How does one small protein satisfy a surface that is greasy in some places and polar in others? The target here, a helix-turn-helix transcriptional regulator from Neobacillus, presents tyrosine rings and aliphatic side chains on its helices, interspersed with hydroxyls, a carboxylate and exposed loop backbone. Covering nonpolar surface is generally favorable, but a polar group that loses its water needs a new hydrogen-bond partner. The binder facing this problem is a nanobody.

Target sequence: MDYYSHLDFGKALKKLRKERNLSQEKLADLSGLDRSYISILERNLKLPSLYTILALATGLGIKASEFIMEMEKIQYLIE

Starting nanobody: EVQLVESGGGLVQPGGSLRLSCAASGSLFLIVSKAWYRQAPGKGRELVAGINIDGFINYADSVKGRFTISRDNAKNTLYLQMNSLRPEDTAVYYCAFRKLDLVRREIYKYWGQGTLVTVSS

Predicted complex (target, then binder):
């Protein structure tokens, strides 16, 4: 329970996006989503469904498992 | 494959209303977003309204407060309620679905044939 209390989806998404030199607009286009929704997700204002995570991973050019691994890495570093 | 068929277009006077429907069929697994676009004569195709799989809705500024996007997932139908229509809303309206292909790791966009909306006195 406490392990996931600091899980930060928005930070992981932003980190992965910036590492690939993608704007929010470009990632939205590649993921089939809207730029304003990418902004909402990066600010942790809404948690995405699994299928949105799959779409984001596709737009980032990574596997969804890699996305989850990055989220767990960020959680560990915060501790 | 995804097949999209729009309906509900027609001739209407300024200030009037129309409701567009988009009936979807085929392989509808992994549709991540749905949207209405329009194309006026001599112009490019522009986004009017979108709704994604998480229920997030966005509108073009020019239609906010006048148009409402909605969906009926049981009927696989997307709707656009258009109120307070203006001559500048005259266009061919298209629905579009974006589908995730997990094998190819790509997002594909599917279009309907379009339905004409004419707003004129």
């Amino acid at each position: 329970m406490d392990y996931y209390s600091h899980l930060d989806f928005g930070k992981a998404l932003k980190k992965l996006r910036k590492e690939r030199n993608l704007s929010q607009e470009k990632l939205a286009d590649l993921s089939g989503l809207d730029r304003s929704y990418i902004s909402i997700l990066e600010r942790n204002l809404k948690l995405p469904s699994l299928y949105t995570i799959l779409a984001l991973a596709t737009g980032l050019g990574i596997k969804a498992s890699e996305f989850i691994m990055e989220m767990e890495k960020i959680q560990y570093l915060i501790e | 494959e995804v097949q999209l068929v729009e309906s509900g277009g027609g001739l209407v006077q300024p200030g009037g209303s129309l409701r567009l429907s988009c009936a979807a069929s085929g392989s509808l697994f992994l549709i991540v977003s749905k949207a209405w676009y329009r194309q006026a004569p001599g112009k490019g195709r522009e986004l009017v309204a979108g709704i994604n799989i998480d229920g997030f809705i966005n509108y073009a500024d020019s239609v906010k407060g006048r148009f409402t996007i909605s969906r009926d997932n049981a009927k696989n139908t997307l709707y656009l309620q258009m109120n307070s229509l203006r001559p500048e809303d005259t266009a061919v309206y298209y629905c579009a679905f974006r589908k995730l292909d997990l094998v190819r790791r790509e997002i594909y966009k599917y279009w309907g044939q379009g339905t004409l909306v004419t707003v004129s006195s």

Every structure and every verdict on binding below comes from computation, with no experimental measurement behind it. Residues are numbered sequentially along each chain, not by an antibody scheme, and each mutant is compared with the baseline, the best design up to that point.

In the starting model, all three binding loops take part. From CDR1, Phe29 and Leu30 rest against target Tyr51, while Ser33 hydrogen-bonds to the backbone of target Gly32. CDR2 gathers around target Tyr37 and its neighbors. CDR3 reaches target Gly32 with Arg98 and lays Leu100, Leu102 and Ile107 along the helix that carries target Leu54 and Thr58.

The first mutant pairs D54Q in CDR2 with R98F in CDR3, and it scores far below the baseline. The binder's Asp54 normally hydrogen-bonds to target Tyr37, Ser49 and Thr52, as well as to the Ser49 backbone. Glutamine is longer and uncharged, so it may fit that cluster of donors poorly, and a phenylalanine side chain cannot replace Arg98's hydrogen bond to the target backbone. The mutant cannot be placed reliably on the target, and either mutation could be responsible.

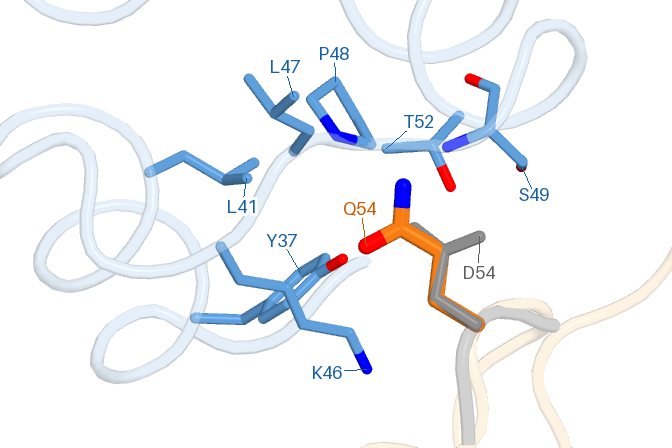
D54Q is overlaid on the baseline pose, with the old side chain in gray, the new one in orange, and target residues including Tyr37, Lys46, Ser49 and Thr52 in blue. These views use one predicted model apiece and draw its polar contacts as dashes; a bond that most other predictions lack is treated as absent in the text.

Combining N52Q, F56T and N58D in CDR2 with I107Y in CDR3 is predicted to destabilize the complex severely. In the baseline, binder Asn52 leans on target Tyr37, Phe56 covers target Asp34, Ser36, Tyr37 and Ile40, and Asn58 hydrogen-bonds to target Asp34. Threonine offers much less surface than phenylalanine, N58D would bring two negative charges together, and tyrosine may crowd the spot where binder Ile107 meets target Ser31 and Thr58. With no dependable model of the mutant complex, these remain possibilities.

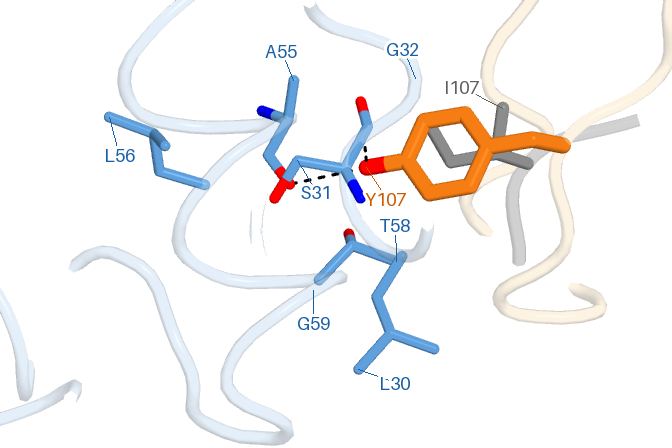
I107Y is shown with target residues including Ser31, Gly32, Ala55 and Thr58.

With F29L in CDR1 and D54G in CDR2, the nanobody is far inferior by the score. It gives up an aromatic ring beside target Tyr51 and the entire side chain that links target Tyr37, Ser49 and Thr52. No convincing bound arrangement emerges. The missing carboxylate is a natural suspect, although F29L may contribute.

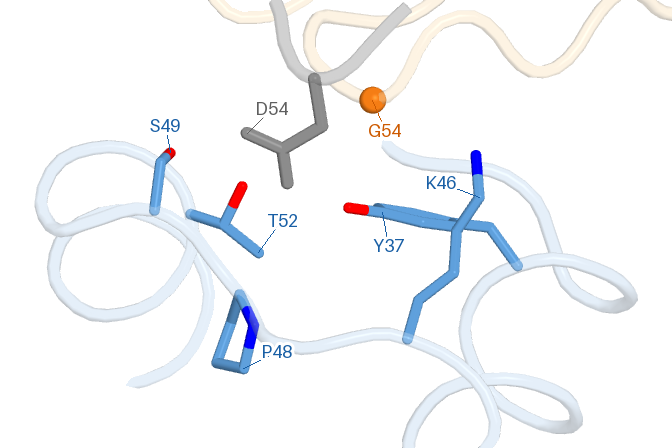
D54G appears among target Tyr37, Lys46, Pro48, Ser49 and Thr52.

V32D in CDR1 together with R105W in CDR3 scores far below the baseline. The binder's Val32 sits loosely over a largely nonpolar patch that includes target Leu33, Tyr51 and Ala55, while Arg105 only grazes target Thr58 and Lys63. Burying a charge in that patch would probably be costly, and a bulky tryptophan could add trouble of its own. The predicted placement is too uncertain to tell.

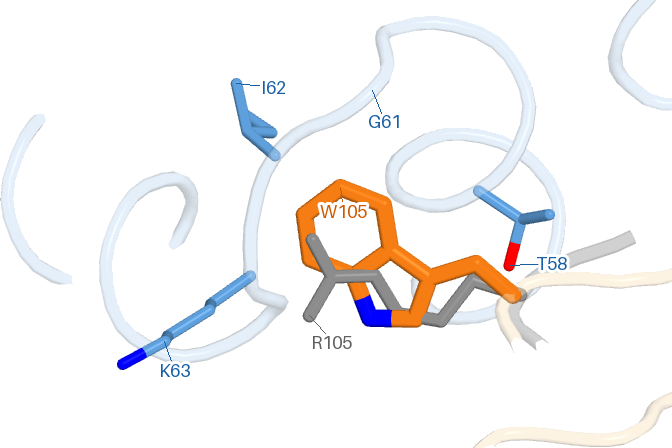
R105W is drawn beside target Thr58, Gly61, Ile62 and Lys63.

The CDR3 pair R98T and L102K is predicted to destabilize the complex. Threonine is apparently too short to keep arginine's hydrogen bond to the backbone of target Gly32. Lysine still lies against target Leu54, presumably using its hydrocarbon stem. In CDR1, Leu30 loses its contact with target Tyr51 and Ser33 its bond to target Gly32, so that stretch of backbone is deprived of both partners.

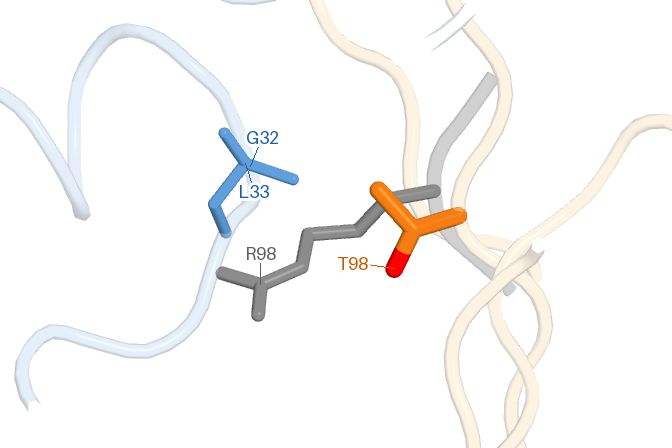
R98T is shown next to target Gly32 and Leu33.

On its own, R105G in CDR3 is inferior by the score. Glycine skims target Thr58 much as arginine does, so the local contacts explain little. Elsewhere, binder Leu100 and Ile107 gain contacts with target Ser31 and Gly32, respectively, but binder Leu30, Ser33 and Phe56 lose theirs with target Tyr51, Gly32 and Ser36. A more flexible loop may be changing how the whole nanobody sits.

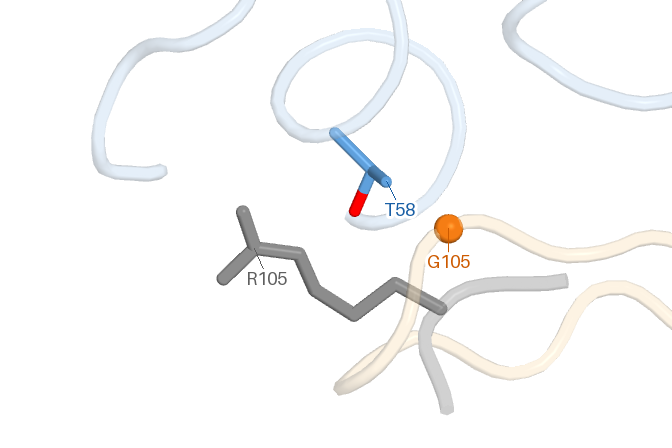
R105G appears with target Thr58, the baseline binder being overlaid on the mutant's pose.

Shortening a CDR3 side chain with L102A gives a mutant that scores below the baseline. Leucine reaches target Leu54, whereas alanine makes no consistent contact here. Binder Leu30 and Ser33 again lose their interactions, and Asn52 comes away from target Tyr37. In this sequence, the leucine may help steady the wider interface.

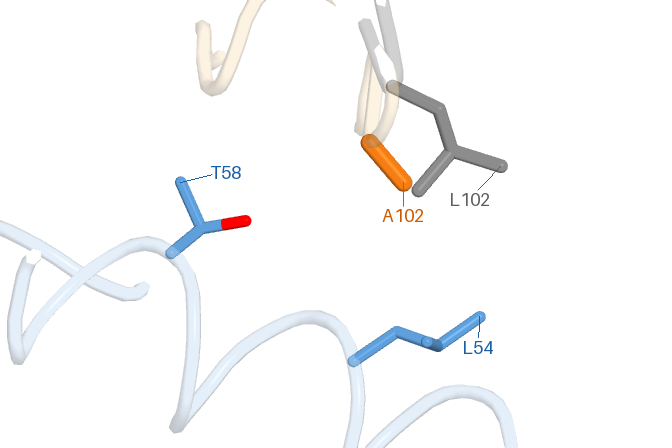
L102A is drawn with target Leu54 and Thr58.

E106V, also in CDR3, scores about level with the baseline. Glutamate and valine both merely brush target Thr58, which suggests that this position is too peripheral for its charge to matter much. The starting nanobody remains the baseline.

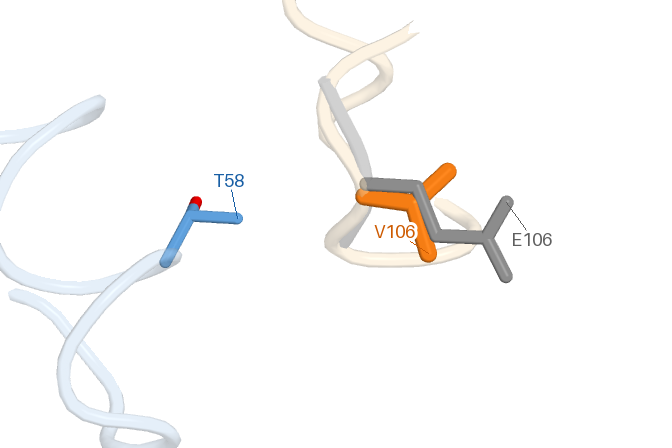
E106V is shown near target Thr58.

The mutant carrying V32I in CDR1 and R105Q in CDR3 is predicted to stabilize the complex. With one more carbon than valine, isoleucine turns a loose approach into close packing against target Leu33, Tyr51 and Ala55. Glutamine replaces arginine's glancing contacts with a hydrogen bond to the backbone of target Ile62. Both changes make chemical sense, one filling nonpolar space and the other pairing a polar group, so neither can claim the gain alone. Both enter the new baseline.

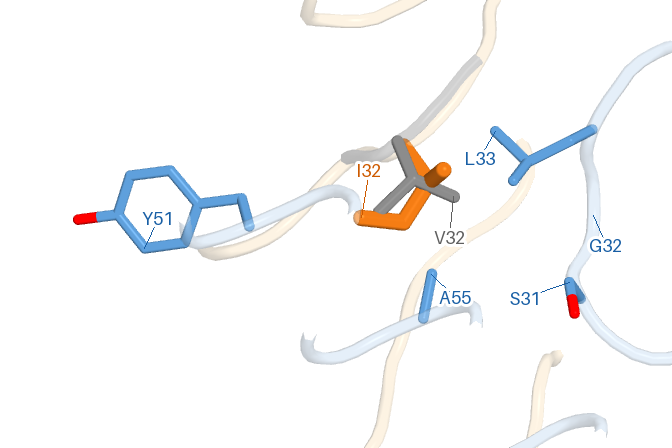
V32I appears among target Ser31, Gly32, Leu33, Tyr51 and Ala55.

Repeated on this background, L102A leaves the score essentially unchanged. Alanine now keeps a faint contact with target Leu54. Binder Leu100 picks up target Ala55, while Ile32 shifts from target Leu33 and Ala55 toward Gly32. The two recent mutations seem to make the leucine dispensable, a reminder that a mutation's effect depends on its surroundings. The baseline keeps Leu102.

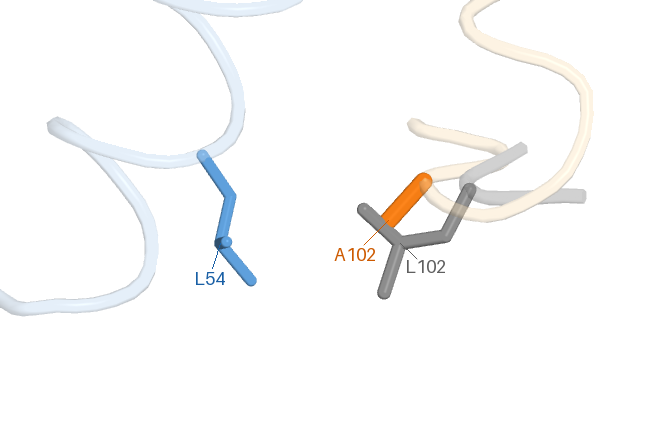
L102A is shown facing target Leu54.

L30I in CDR1 is superior by the score. Both isomers lie against target Tyr51, and the only added contact is in another loop, between binder Leu100 and target Ala55. Moving the side chain's branch closer to the backbone may seat the nanobody a little differently, though the contacts do not establish why it helps. Ile30 is carried forward.

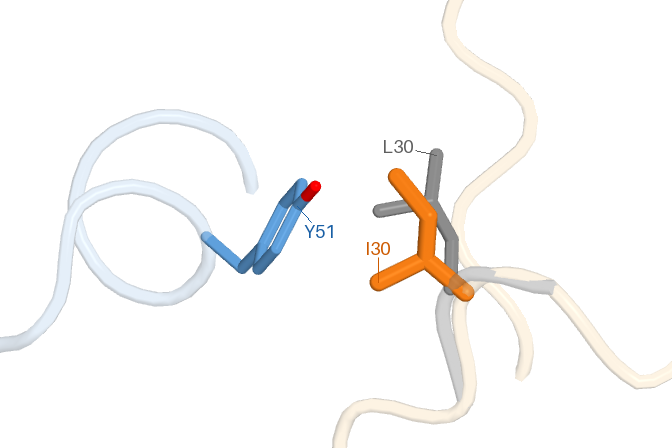
L30I is drawn beside target Tyr51.

The next mutant combines S33Y in CDR1 with L102A, E106V and K109E in CDR3, and it scores above the baseline. Where serine bonds to the backbone of target Gly32, the longer tyrosine reaches target Asp34, both resting against it and hydrogen-bonding to it. Binder Ala102 manages to contact target Leu54, Val106 stays marginal, and position 109 has no lasting contact before or after.

The neighbors adjust too. Binder Asn58 recovers its hydrogen bond to target Asp34, and Asp54 its contact with target Pro48, both seen in the starting model. Binder Ile32 trades target Leu33, Tyr51 and Ala55 for Gly32. Tyr33 offers the most visible explanation for the gain, but this mutant does not isolate it. All four mutations join the baseline.

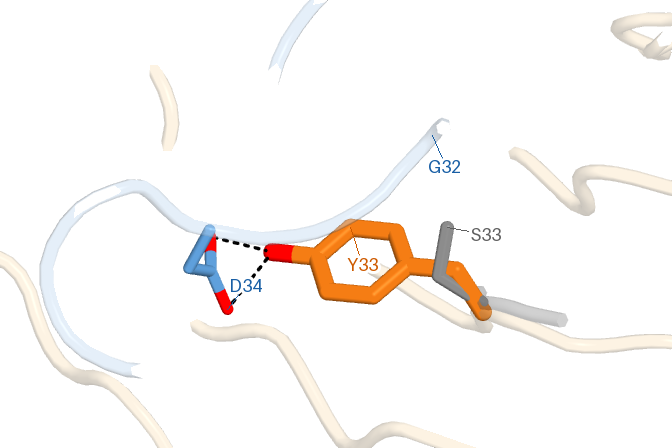
S33Y is shown with target Gly32 and Asp34.

I53A in CDR2 plus L100Y in CDR3 is inferior by the score. Alanine still meets target Tyr51, though with less surface to offer than isoleucine. Binder Leu100 spans target Leu54, Ala55 and Thr58, whereas tyrosine retains only Leu54. Binder Ala102 and Gln105 also lose packing against that helix, even as Ile32 and Ile107 gain some. The rigid ring may suit the helix less well than leucine, but the smaller residue at position 53 could matter too.

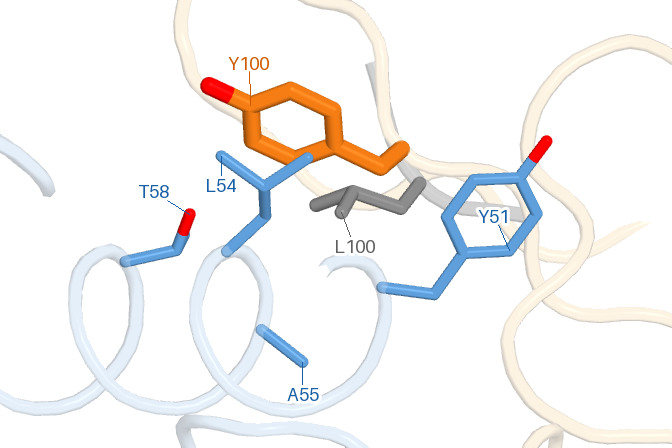
L100Y appears alongside target Tyr51, Leu54, Ala55 and Thr58.

Making F29Q, I32V and Y33W in CDR1 along with D54Y in CDR2 is predicted to destabilize the complex greatly. Binder Phe29 is by now only lightly in touch with target Tyr51, and Ile32 rests on target Gly32. The other two mutations look more disruptive: tryptophan lacks the hydroxyl that Tyr33 can offer target Asp34, and D54Y puts a large ring where a compact carboxylate gathers hydrogen bonds. That reading rests on the baseline, since the mutant yields no trustworthy complex.

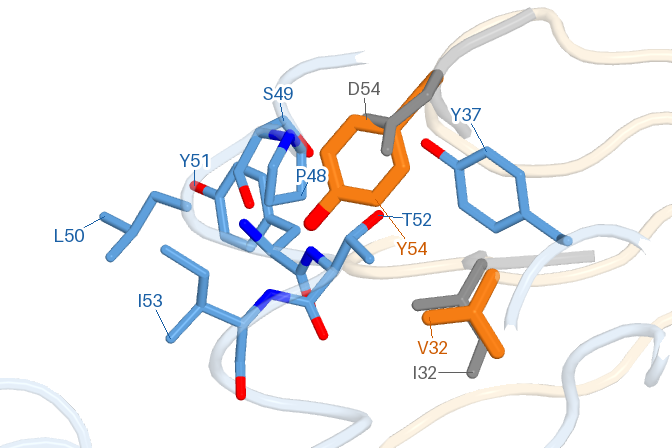
D54Y and I32V are overlaid on the baseline pose, with target residues including Tyr37, Pro48, Ser49, Tyr51 and Thr52.

The single CDR1 mutation Y33F scores below the baseline. Removing just the hydroxyl eliminates the hydrogen bond to target Asp34 and leaves the ring hardly in contact with it. Binder Asn58 loses its bond and packing to the same aspartate. The hydroxyl evidently contributes something that the ring alone cannot, perhaps by organizing a small polar network around the carboxylate.

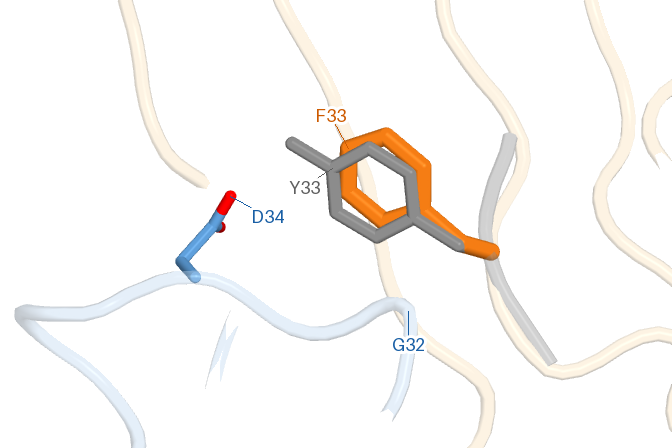
Y33F is drawn next to target Gly32 and Asp34.

A mutant spanning all three loops, with F29Y, Y33I, F56M and R98S, is far inferior by the score. Isoleucine cannot supply Tyr33's hydrogen bond to target Asp34, and serine probably falls short of target Gly32. Methionine lacks the flat face that binder Phe56 presents to target Ser36, Tyr37 and Ile40, while F29Y alters a weak contact with target Tyr51. No reliable binding geometry is predicted, so the damage cannot be apportioned.

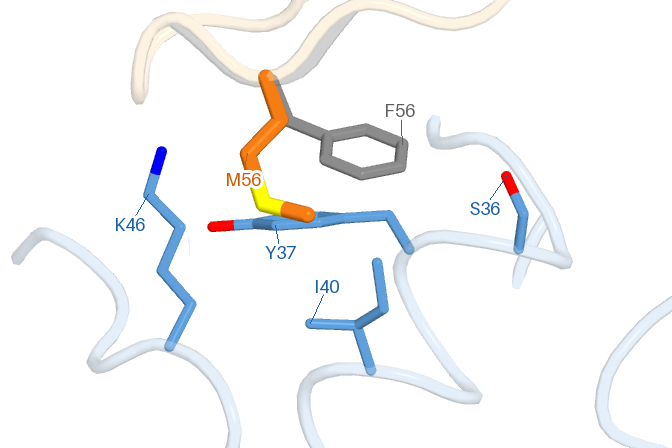
F56M is overlaid on the baseline pose beside target Ser36, Tyr37, Ile40 and Lys46.

The best design overall therefore carries L30I, V32I, S33Y, L102A, R105Q, E106V and K109E. It scores far above the starting nanobody, and its interface is modelled with confidence.

Final nanobody: EVQLVESGGGLVQPGGSLRLSCAASGSLFIIIYKAWYRQAPGKGRELVAGINIDGFINYADSVKGRFTISRDNAKNTLYLQMNSLRPEDTAVYYCAFRKLDAVRQVIYEYWGQGTLVTVSS

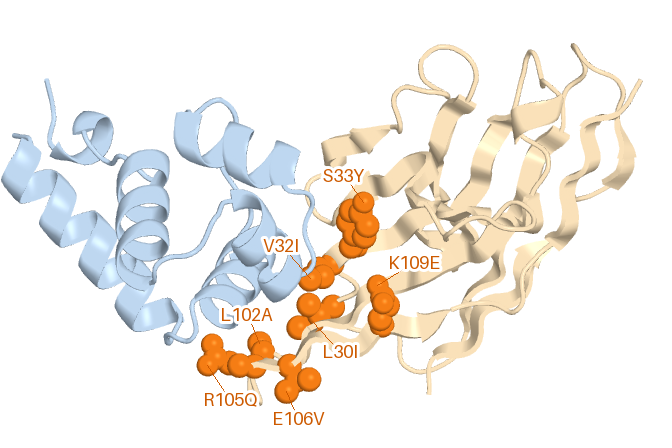
The whole final complex is shown with the target in pale blue, the binder in pale orange, and the side chains that differ from the start as orange spheres.

For this target, the predictions favor a binder with polar groups of the right reach. Asp54 sits among target Tyr37, Ser49 and Thr52; Tyr33, with its hydroxyl, joins Asn58 at target Asp34; and Arg98 and Gln105 pair with the target backbone at Gly32 and Ile62. Every mutant that replaces binder Asp54, Phe56 or Arg98 scores lower, although each carries other mutations as well.

Around those bonds, the predictions favor well-fitted nonpolar side chains: Phe56 over target Tyr37 and Ile40, isoleucines at binder positions 30 and 53 against target Tyr51, another at 32 near the target's Gly32 loop, and Leu100 and Ile107 by target Thr58. Binder position 106 accepts glutamate or valine, and 102 accepts alanine once the surrounding interface has improved. The changes to avoid most clearly are glycine at binder position 105 and loss of the hydroxyl at 33. The combined mutants also argue, less directly, against negative charge at binder positions 32 and 58 and bulky rings at 54, 98, 100, 105 and 107.